# Reading a nanobody interface, mutation by mutation

The target is a DUF4440 domain-containing protein from Flavobacterium.

Target sequence: MKKLFLFAVLFASSASFAQDSASPEKIVEWFFSGLNQKTPAIMRPLLLNESVNFDTLMYINGEPKVVSRGATDFLNEFSNIPQSIKLEERISNVIVRNYGQTADVHMDYEFYVNDTLQHSGRNYFFLVAVDGQWKIAHTYDTRKSAK

Starting nanobody, numbered sequentially like the target: QVQLVESGGGLVQAGGSLRLSCAVSGRTSDVAQNGWFRQAPGKEREFVAGIILKYGLTYVADSAKGRFTISRDNAKNSVYLQMDSLKPEDTALYYCAAALESNIFLTSQGEVYDYWGQGTQVTVSS

In silico complex, binder last:
């Protein structure tokens, strides 16, 4: 394959690549943006499919439990949220590892409702590359100790 | 301790309405979230509706969306489920639940609820 062909393909691919090659961390940023905007239509395309699990380690009556649900149940939580209710995930300390066909993105988070902190913890996203696009394949989060 | 007692179930024709009530007693000021769940014979318990009390934020399962409304009267320490346009598929034992913490994005998950009532039967005839 000649380098001139590769350069021409890269130039055309650069235009398409800017749309299709958002980094794993950009996908996760878009996911939190969709959450903050209460917009499932932004979040749904970022998920691999409707079978993506959202797992949470939490403490219920002082005992640790992992609570699991699918993407459909998670997204349905937004269906009746009034416009007057502000949601915000604030993230920090982002770590990204890209393995080519898979990636990890994890960060500290604080979740606010109407500027009041509800909980915090660490959120972890597992992504896969499908058809030139990163998709969220699994999410897991932990909460800091509940009172 | 929090105690929950459901009432208002019964037999109703398809297309009809019922209002379920859940009397909450004990440490009622500690309740942050209420939910309604249902279980038909031979089926898994399923989420129907939930409310985060601090914000009045409500969630309704897709199967009940547009037909059921959850509400809370803090003065009466009561949770309600208004059920309209009832279908035979709504036939189930309905449970009221309470959680001591708000669990936004986990409202539909039974594991986050600390206290449960005994249930009230709803039967919808065709």
């Amino acid at each position: 394959m000649k380098k001139l062909f590769l350069f021409a393909v890269l130039f055309a691919s650069s235009a398409s690549f800017a749309q299709d090659s958002a980094s794993p961390e950009k996908i996760v940023e878009w996911f939190f943006s969709g959450l903050n905007q209460k917009t499932p239509a932004i979040m749904r395309p970022l998920l691999l499919n409707e079978s993506v699990n959202f797992d949470t380690l939490m403490y219920i009556n002082g005992e640790p439990k992992v609570v699991s649900r699918g993407a459909t149940d998670f997204l349905n939580e937004f269906s009746n949220i009034p416009q007057s209710i502000k949601l915000e995930e604030r993230i920090s300390n982002v770590i990204v590892r890209n393995y080519g066909q898979t990636a990890d993105v994890h960060m500290d988070y604080e979740f606010y409702v109407n500027d009041t902190l509800q909980h915090s913890g660490r959120n972890y996203f597992f992504l896969v590359a499908v058809d030139g696009q990163w998709k969220i394949a699994h999410t897991y989060d932990t909460r800091k100790s509940a009172k | 301790q929090v105690q929950l007692v459901e009432s208002g179930g019964g037999l109703v024709q398809a297309g009809g309405s019922l209002r379920l009530s859940c009397a909450v007693s004990g440490r009622t000021s500690d309740v942050a979230q209420n939910g309604w769940f249902r279980q038909a014979p031979g089926k898994e318990r399923e989420f129907v509706a939930g409310i985060i009390l601090k914000y009045g934020l409500t969630y309704v399962a897709d199967s009940a969306k547009g037909r059921f409304t959850i509400s809370r009267d803090n003065a009466k320490n009561s949770v309600y489920l208004q059920m309209d346009s009832l279908k035979p598929e709504d036939t189930a034992l309905y449970y009221c639940a309470a959680a001591l913490e708000s669990n936004i994005f986990l409202t539909s998950q039974g594991e986050v609820y600390d206290y449960w009532g005994q249930g009230t039967q709803v039967t919808v005839s065709s």

All structures and binding effects described here are computer predictions, not measurements.

## CDR3 and its CDR2 neighbor

What happens when the starting nanobody, the first template, receives Tyr59Glu in CDR2 and Phe105Met in CDR3?

The pair is predicted to impair binding. Tyr59 rested against target Glu77, where Glu59 now brings a like charge. Met105 still touches target Phe74 and Phe78 but loses Phe111 and the backbone hydrogen bond to Glu77. Either mutation could be responsible, and neither is kept.

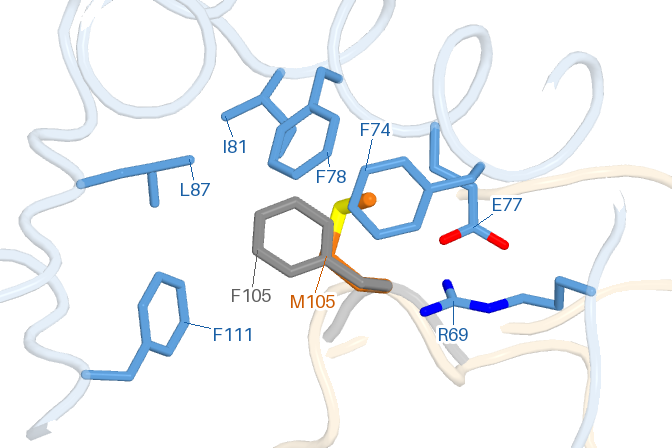
Phe105Met near target Phe74, Glu77, Phe78 and Phe111, with the old side chain gray, the new one orange and target residues blue. The close-ups each come from a single predicted structure, whose polar contacts are dashed; the description keeps to bonds found in a majority of the models.

How do Glu111Tyr and Val112Ile in CDR3 affect the complex?

They are predicted to destabilize it greatly. In the template, binder Glu111 only grazes target Ile60 and Val67, while Val112 lies against target Met58. Both replacements are larger, but the variant cannot be placed reliably, so crowding is only a guess.

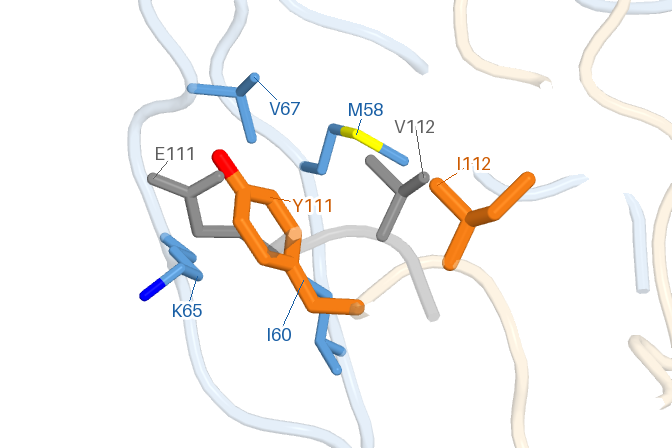
Glu111Tyr and Val112Ile near target Met58, Ile60, Lys65 and Val67.

What does Ile104Asn do in CDR3?

It is computed to be strongly unfavorable. Ile104 sits against target Phe111, and the variant has no dependable binding geometry. A polar amide is probably a poor substitute for hydrocarbon beside that ring.

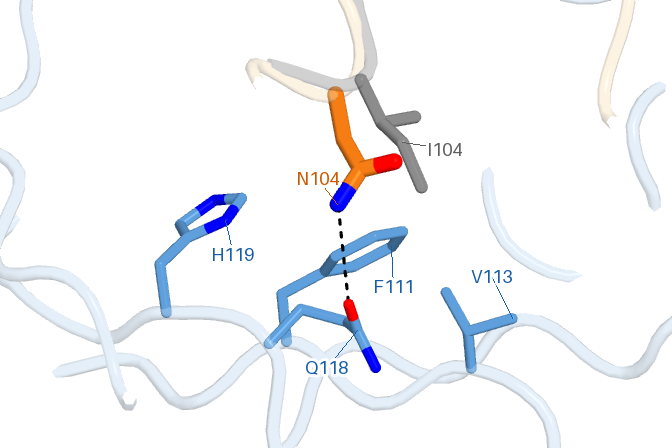
Ile104Asn near target Phe111, Val113, Gln118 and His119.

## CDR2 and the helix around target Glu77

What follows from Tyr59Phe?

Predicted binding is essentially unchanged, and the template stays. Phe59 keeps the contact with target Glu77 and also reaches Ile81, suggesting that the tyrosine hydroxyl contributes little.

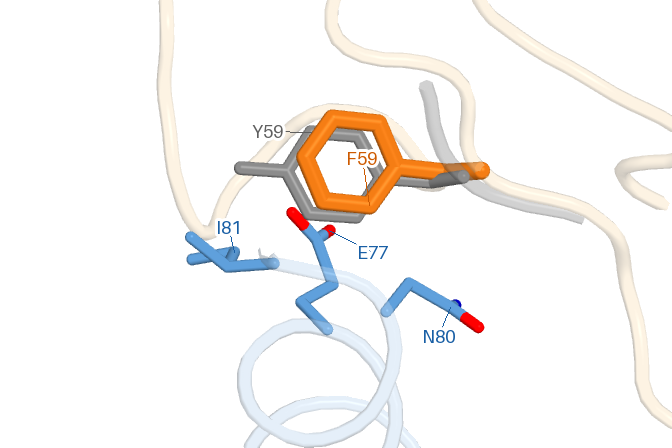
Tyr59Phe near target Glu77, Asn80 and Ile81.

How does Tyr59His compare with the template?

It is computed to be about neutral and is not adopted. His59 still touches target Glu77 and adds a hydrogen bond to the backbone of Asn76. Binder Phe105 meanwhile loses its backbone bond to Glu77, so gain and loss may cancel.

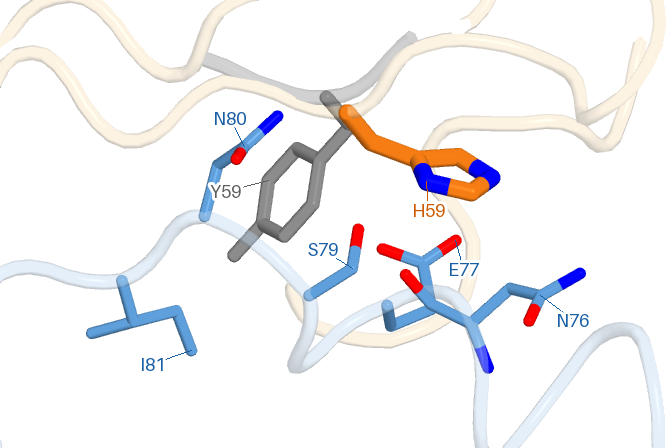
Tyr59His near target Asn76, Glu77 and Ser79.

What is the effect of Leu57Ser in CDR2 with Leu106Ser in CDR3?

The modelled interface deteriorates sharply, leaving no trustworthy pose. Leu57 covered target Ile81 and Pro82, while Leu106 lay against target Thr56, Met58 and Arg69. Small, polar serines probably cannot replace that packing, though their separate effects are unknown.

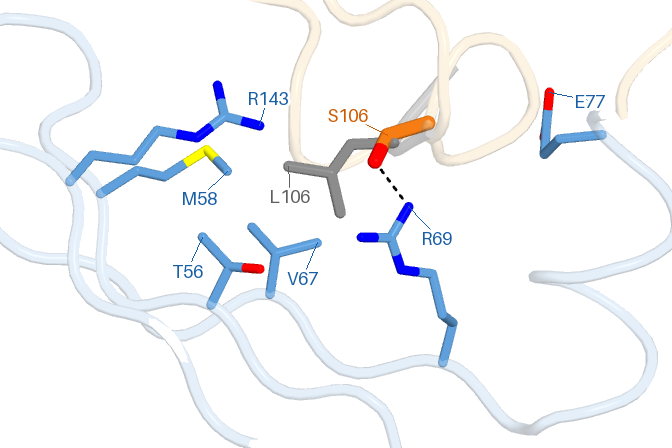
Leu106Ser near target Thr56, Met58, Val67 and Arg69.

How does the nanobody respond to Leu57Trp with Tyr59Arg?

The pair is predicted to improve binding, and this variant becomes the template. Trp57 retains target Ile81, trades Pro82 for Leu87 and hydrogen-bonds to the Glu77 backbone. Arg59 adds salt bridges with target Asp73 and Glu77 to the packing that tyrosine provided. Both the larger ring and the complementary charge are plausible contributors, but this variant cannot separate them.

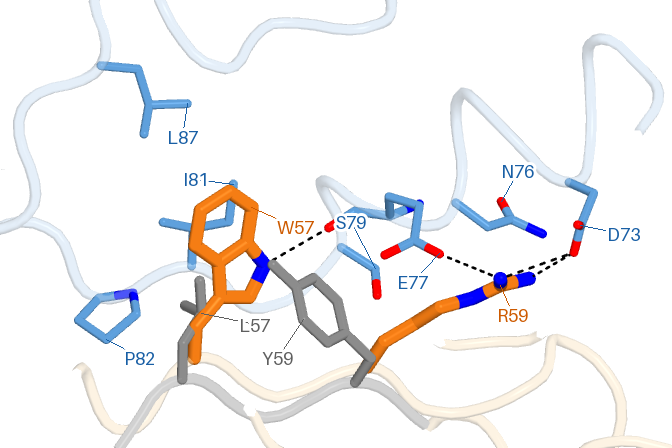
Leu57Trp and Tyr59Arg near target Asp73, Glu77, Ile81 and Leu87.

## The hydrophobic surface around target Phe111

What do Phe105Trp and Leu106Ile do together in CDR3?

They are predicted to destabilize the complex severely. Template Phe105 nestles among target Leu35, Phe74, Phe78 and Phe111, with Leu106 against target Met58, Arg69 and Arg143. A larger ring or a shifted branch point might fit poorly, but the variant's pose is too uncertain to tell.

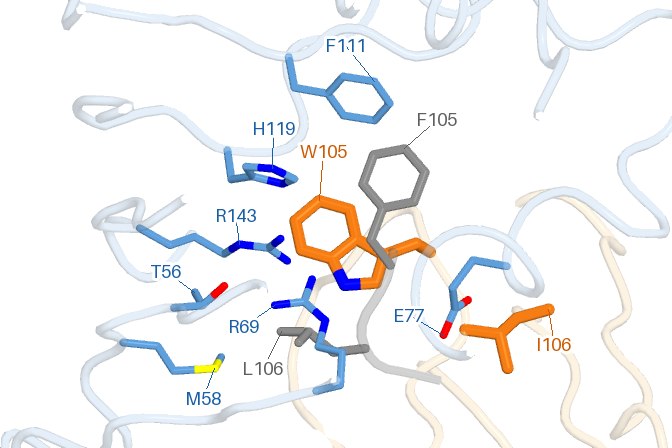
Phe105Trp and Leu106Ile, laid onto the template's pose, near target Met58, Arg69, Phe111 and Arg143.

What does Tyr55Ala change in CDR2?

It is computed to be unfavorable. Tyr55 touches target Ile85, Val113 and Gln118, hydrogen-bonding to the last, whereas alanine keeps only Val113. The pose shifts, and binder Trp57 loses target Glu77, Ile81 and Leu87. New polar contacts form elsewhere, but the tyrosine appears to help hold CDR2 in place.

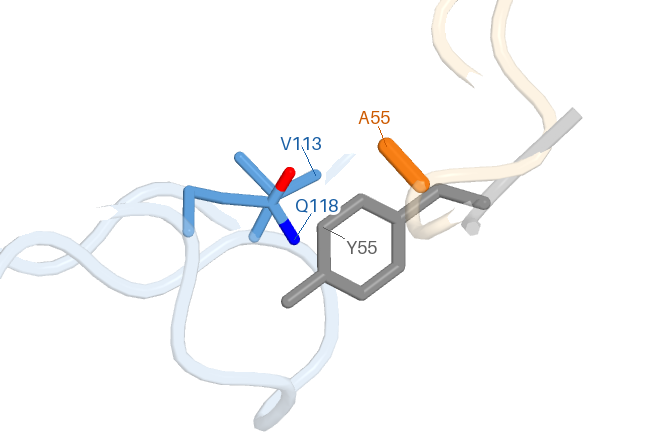
Tyr55Ala near target Val113 and Gln118, with the old binder laid onto the new pose.

What results from Phe105Glu alone?

The modelled interface deteriorates. Glu105 gains a salt bridge with target Arg143 and a hydrogen bond to Gln118, but of the phenylalanine's hydrophobic partners only Phe78 remains. The polar gains apparently do not repay the lost aromatic packing.

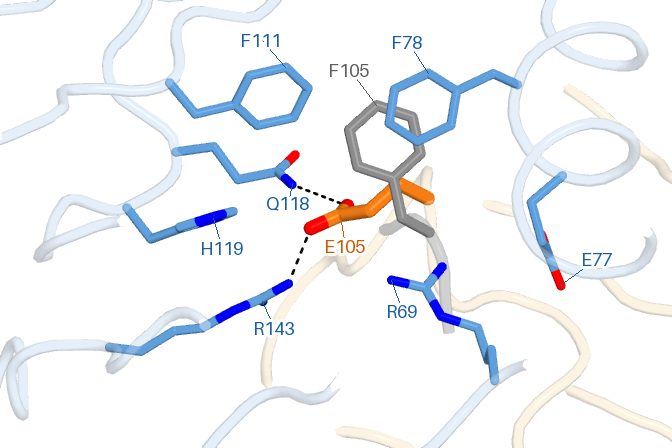
Phe105Glu near target Phe78, Phe111, Gln118 and Arg143.

How does Ile104Asn fare alongside Gln109Lys, also in CDR3?

This variant is predicted to impair binding greatly. Asn104 hydrogen-bonds to target His119 but gives up the isoleucine's contacts with Phe111, Gln118 and Arg143. Lys109 replaces a hydrogen bond to target Asp73 with a salt bridge. Asn104 is the likelier cause, given its earlier result alone.

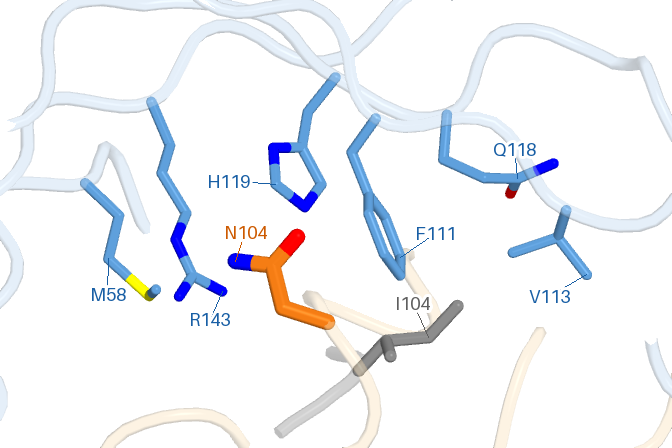
Ile104Asn near target Phe111, Gln118, His119 and Arg143.

What comes of combining Trp57Leu with Gln109Leu?

The combination is computed to be highly unfavorable. Leu57 touches target Ile81 and Ile85 but lacks the tryptophan's Leu87 contact and its bond to the Glu77 backbone. Leu109 keeps target Val67 but cannot hydrogen-bond to Asp73. Binder Phe105 also loses target Leu35 and Phe74, so the damage cannot be assigned to one site.

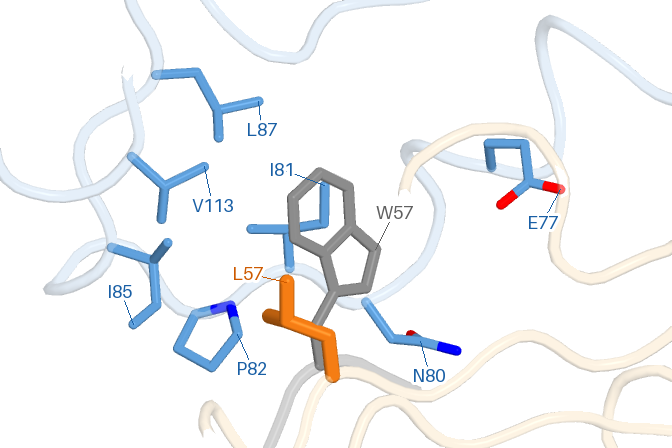
Trp57Leu near target Glu77, Ile81, Ile85 and Leu87.

What happens with Ile104Phe?

This mutation is predicted to stabilize the complex and joins the template. Phe104 preserves the contacts with target Phe111 and Gln118 and the backbone bond to Arg143, while extending to Val113 and His119. The broader ring probably covers this surface more fully than isoleucine does.

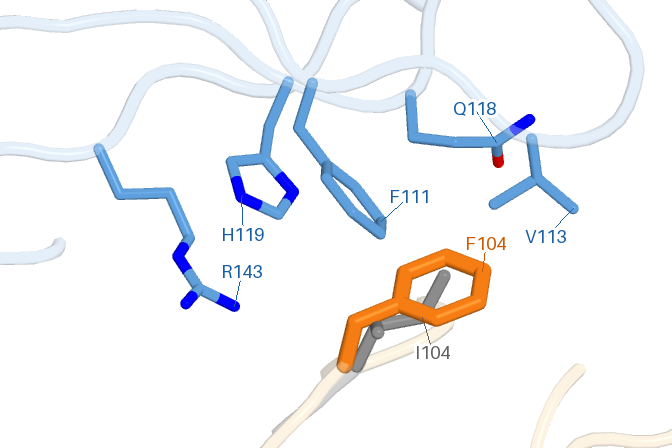
Ile104Phe near target Phe111, Val113, Gln118 and His119.

How do Gly56Ala in CDR2 and Phe105Arg in CDR3 affect binding?

Together they are predicted to impair it severely. Ala56, like the glycine, only brushes target Pro82. Arg105 retains much of the phenylalanine's packing and forms a salt bridge with target Glu89, but loses Leu35 and approaches the like charge of Arg143. A charge among aromatic rings may be costly, although a contribution from Ala56 cannot be excluded.

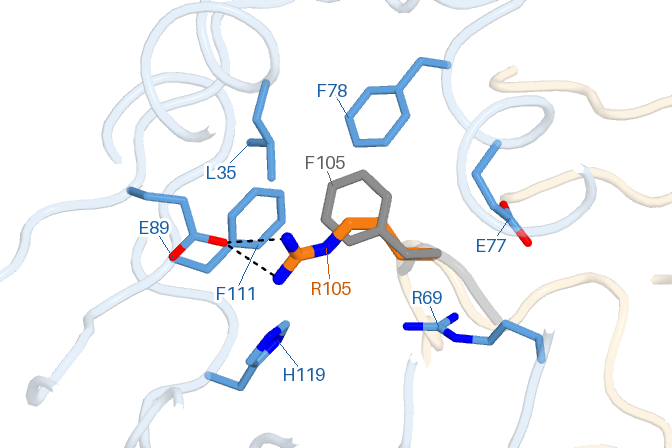
Phe105Arg near target Leu35, Phe78, Glu89, Phe111 and Arg143.

## The flanks of CDR2 and CDR3

What is the effect of Arg59Ile?

The modelled interface improves, making this variant the template. Ile59 simply rests against target Glu77, without the arginine's salt bridges to Asp73 and Glu77. In the nanobody framework, the Val60 backbone gains a hydrogen bond to target Ser79, and Lys65 gains one to target Asn76. Isoleucine may let this stretch settle closer, and the salt bridges appear dispensable.

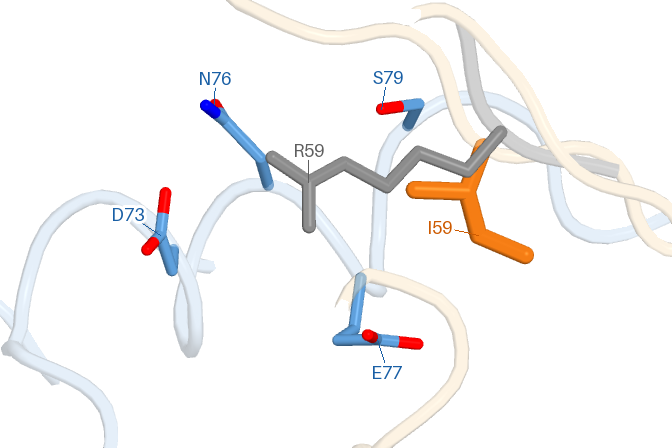
Arg59Ile near target Asp73, Asn76, Glu77 and Ser79.

What do Ser108Asn and Gln109Tyr do in CDR3?

They are predicted to destabilize the complex. The Ser108 backbone hydrogen-bonded to target Glu77, which Asn108 only skims. Tyr109 keeps the glutamine's contact with target Val67 but loses Arg69. Binder Thr58 and Val60 also lose their bonds to target Asn80 and Ser79, suggesting that the added bulk disturbs a wider area.

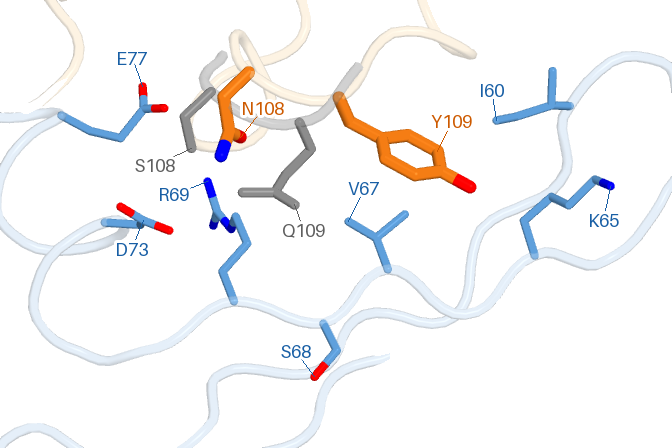
Ser108Asn and Gln109Tyr near target Val67, Arg69, Asp73 and Glu77.

How does Tyr55Thr fare in CDR2?

It is computed to be unfavorable. Threonine keeps the contact with target Ile85 but loses Val113 and the hydrogen bond to Gln118. Like alanine, it seems too short to span the surface that tyrosine covers.

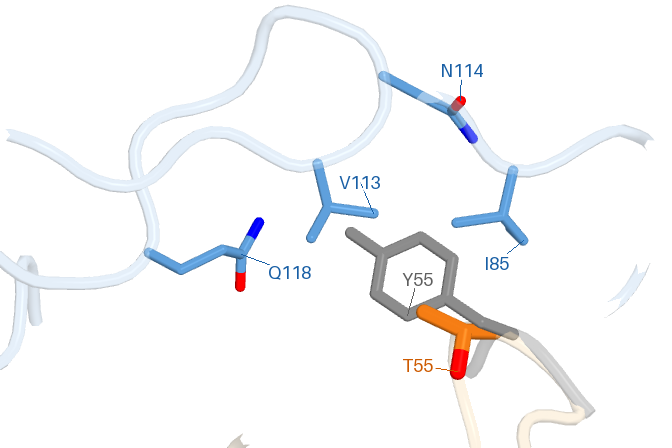
Tyr55Thr near target Ile85, Val113 and Gln118.

## The interface as a whole

The best design carries Leu57Trp, Tyr59Ile (by way of arginine) and Ile104Phe. Its modelled interface is confident, and it is predicted to bind far better than the starting nanobody.

Final sequence: QVQLVESGGGLVQAGGSLRLSCAVSGRTSDVAQNGWFRQAPGKEREFVAGIILKYGWTIVADSAKGRFTISRDNAKNSVYLQMDSLKPEDTALYYCAAALESNFFLTSQGEVYDYWGQGTQVTVSS

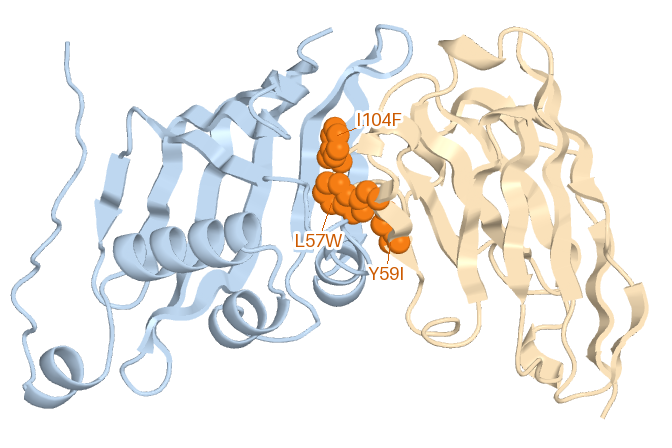
The whole final complex, with the target pale blue, the binder pale orange and side chains that differ from the start as orange spheres.

The predictions favor an aromatic core in CDR3. Binder Phe104 covers target Phe111, Val113 and His119, while Phe105 fits among target Leu35, Phe74, Phe78 and Phe111. Beside them, leucine at binder position 106 lies against target Met58 and Arg69, and binder Thr107 and Ser108 hydrogen-bond to target Glu77.

In CDR2, they favor large rings that can also hydrogen-bond: Tyr55 for target Ile85, Val113 and Gln118, and Trp57 for target Ile81, Leu87 and the Glu77 backbone, although Trp57 was never tested alone. Binder position 59 tolerates several side chains, with isoleucine preferred to arginine despite the nearby acidic residues.

The predictions argue against asparagine at binder position 104, charge at 105 and short side chains at 55. Variants with paired changes involving positions 106, 108, 109, 111 or 112 also fared poorly, though the individual effects remain unresolved. On this target, a new salt bridge is not expected to make up for lost hydrophobic packing.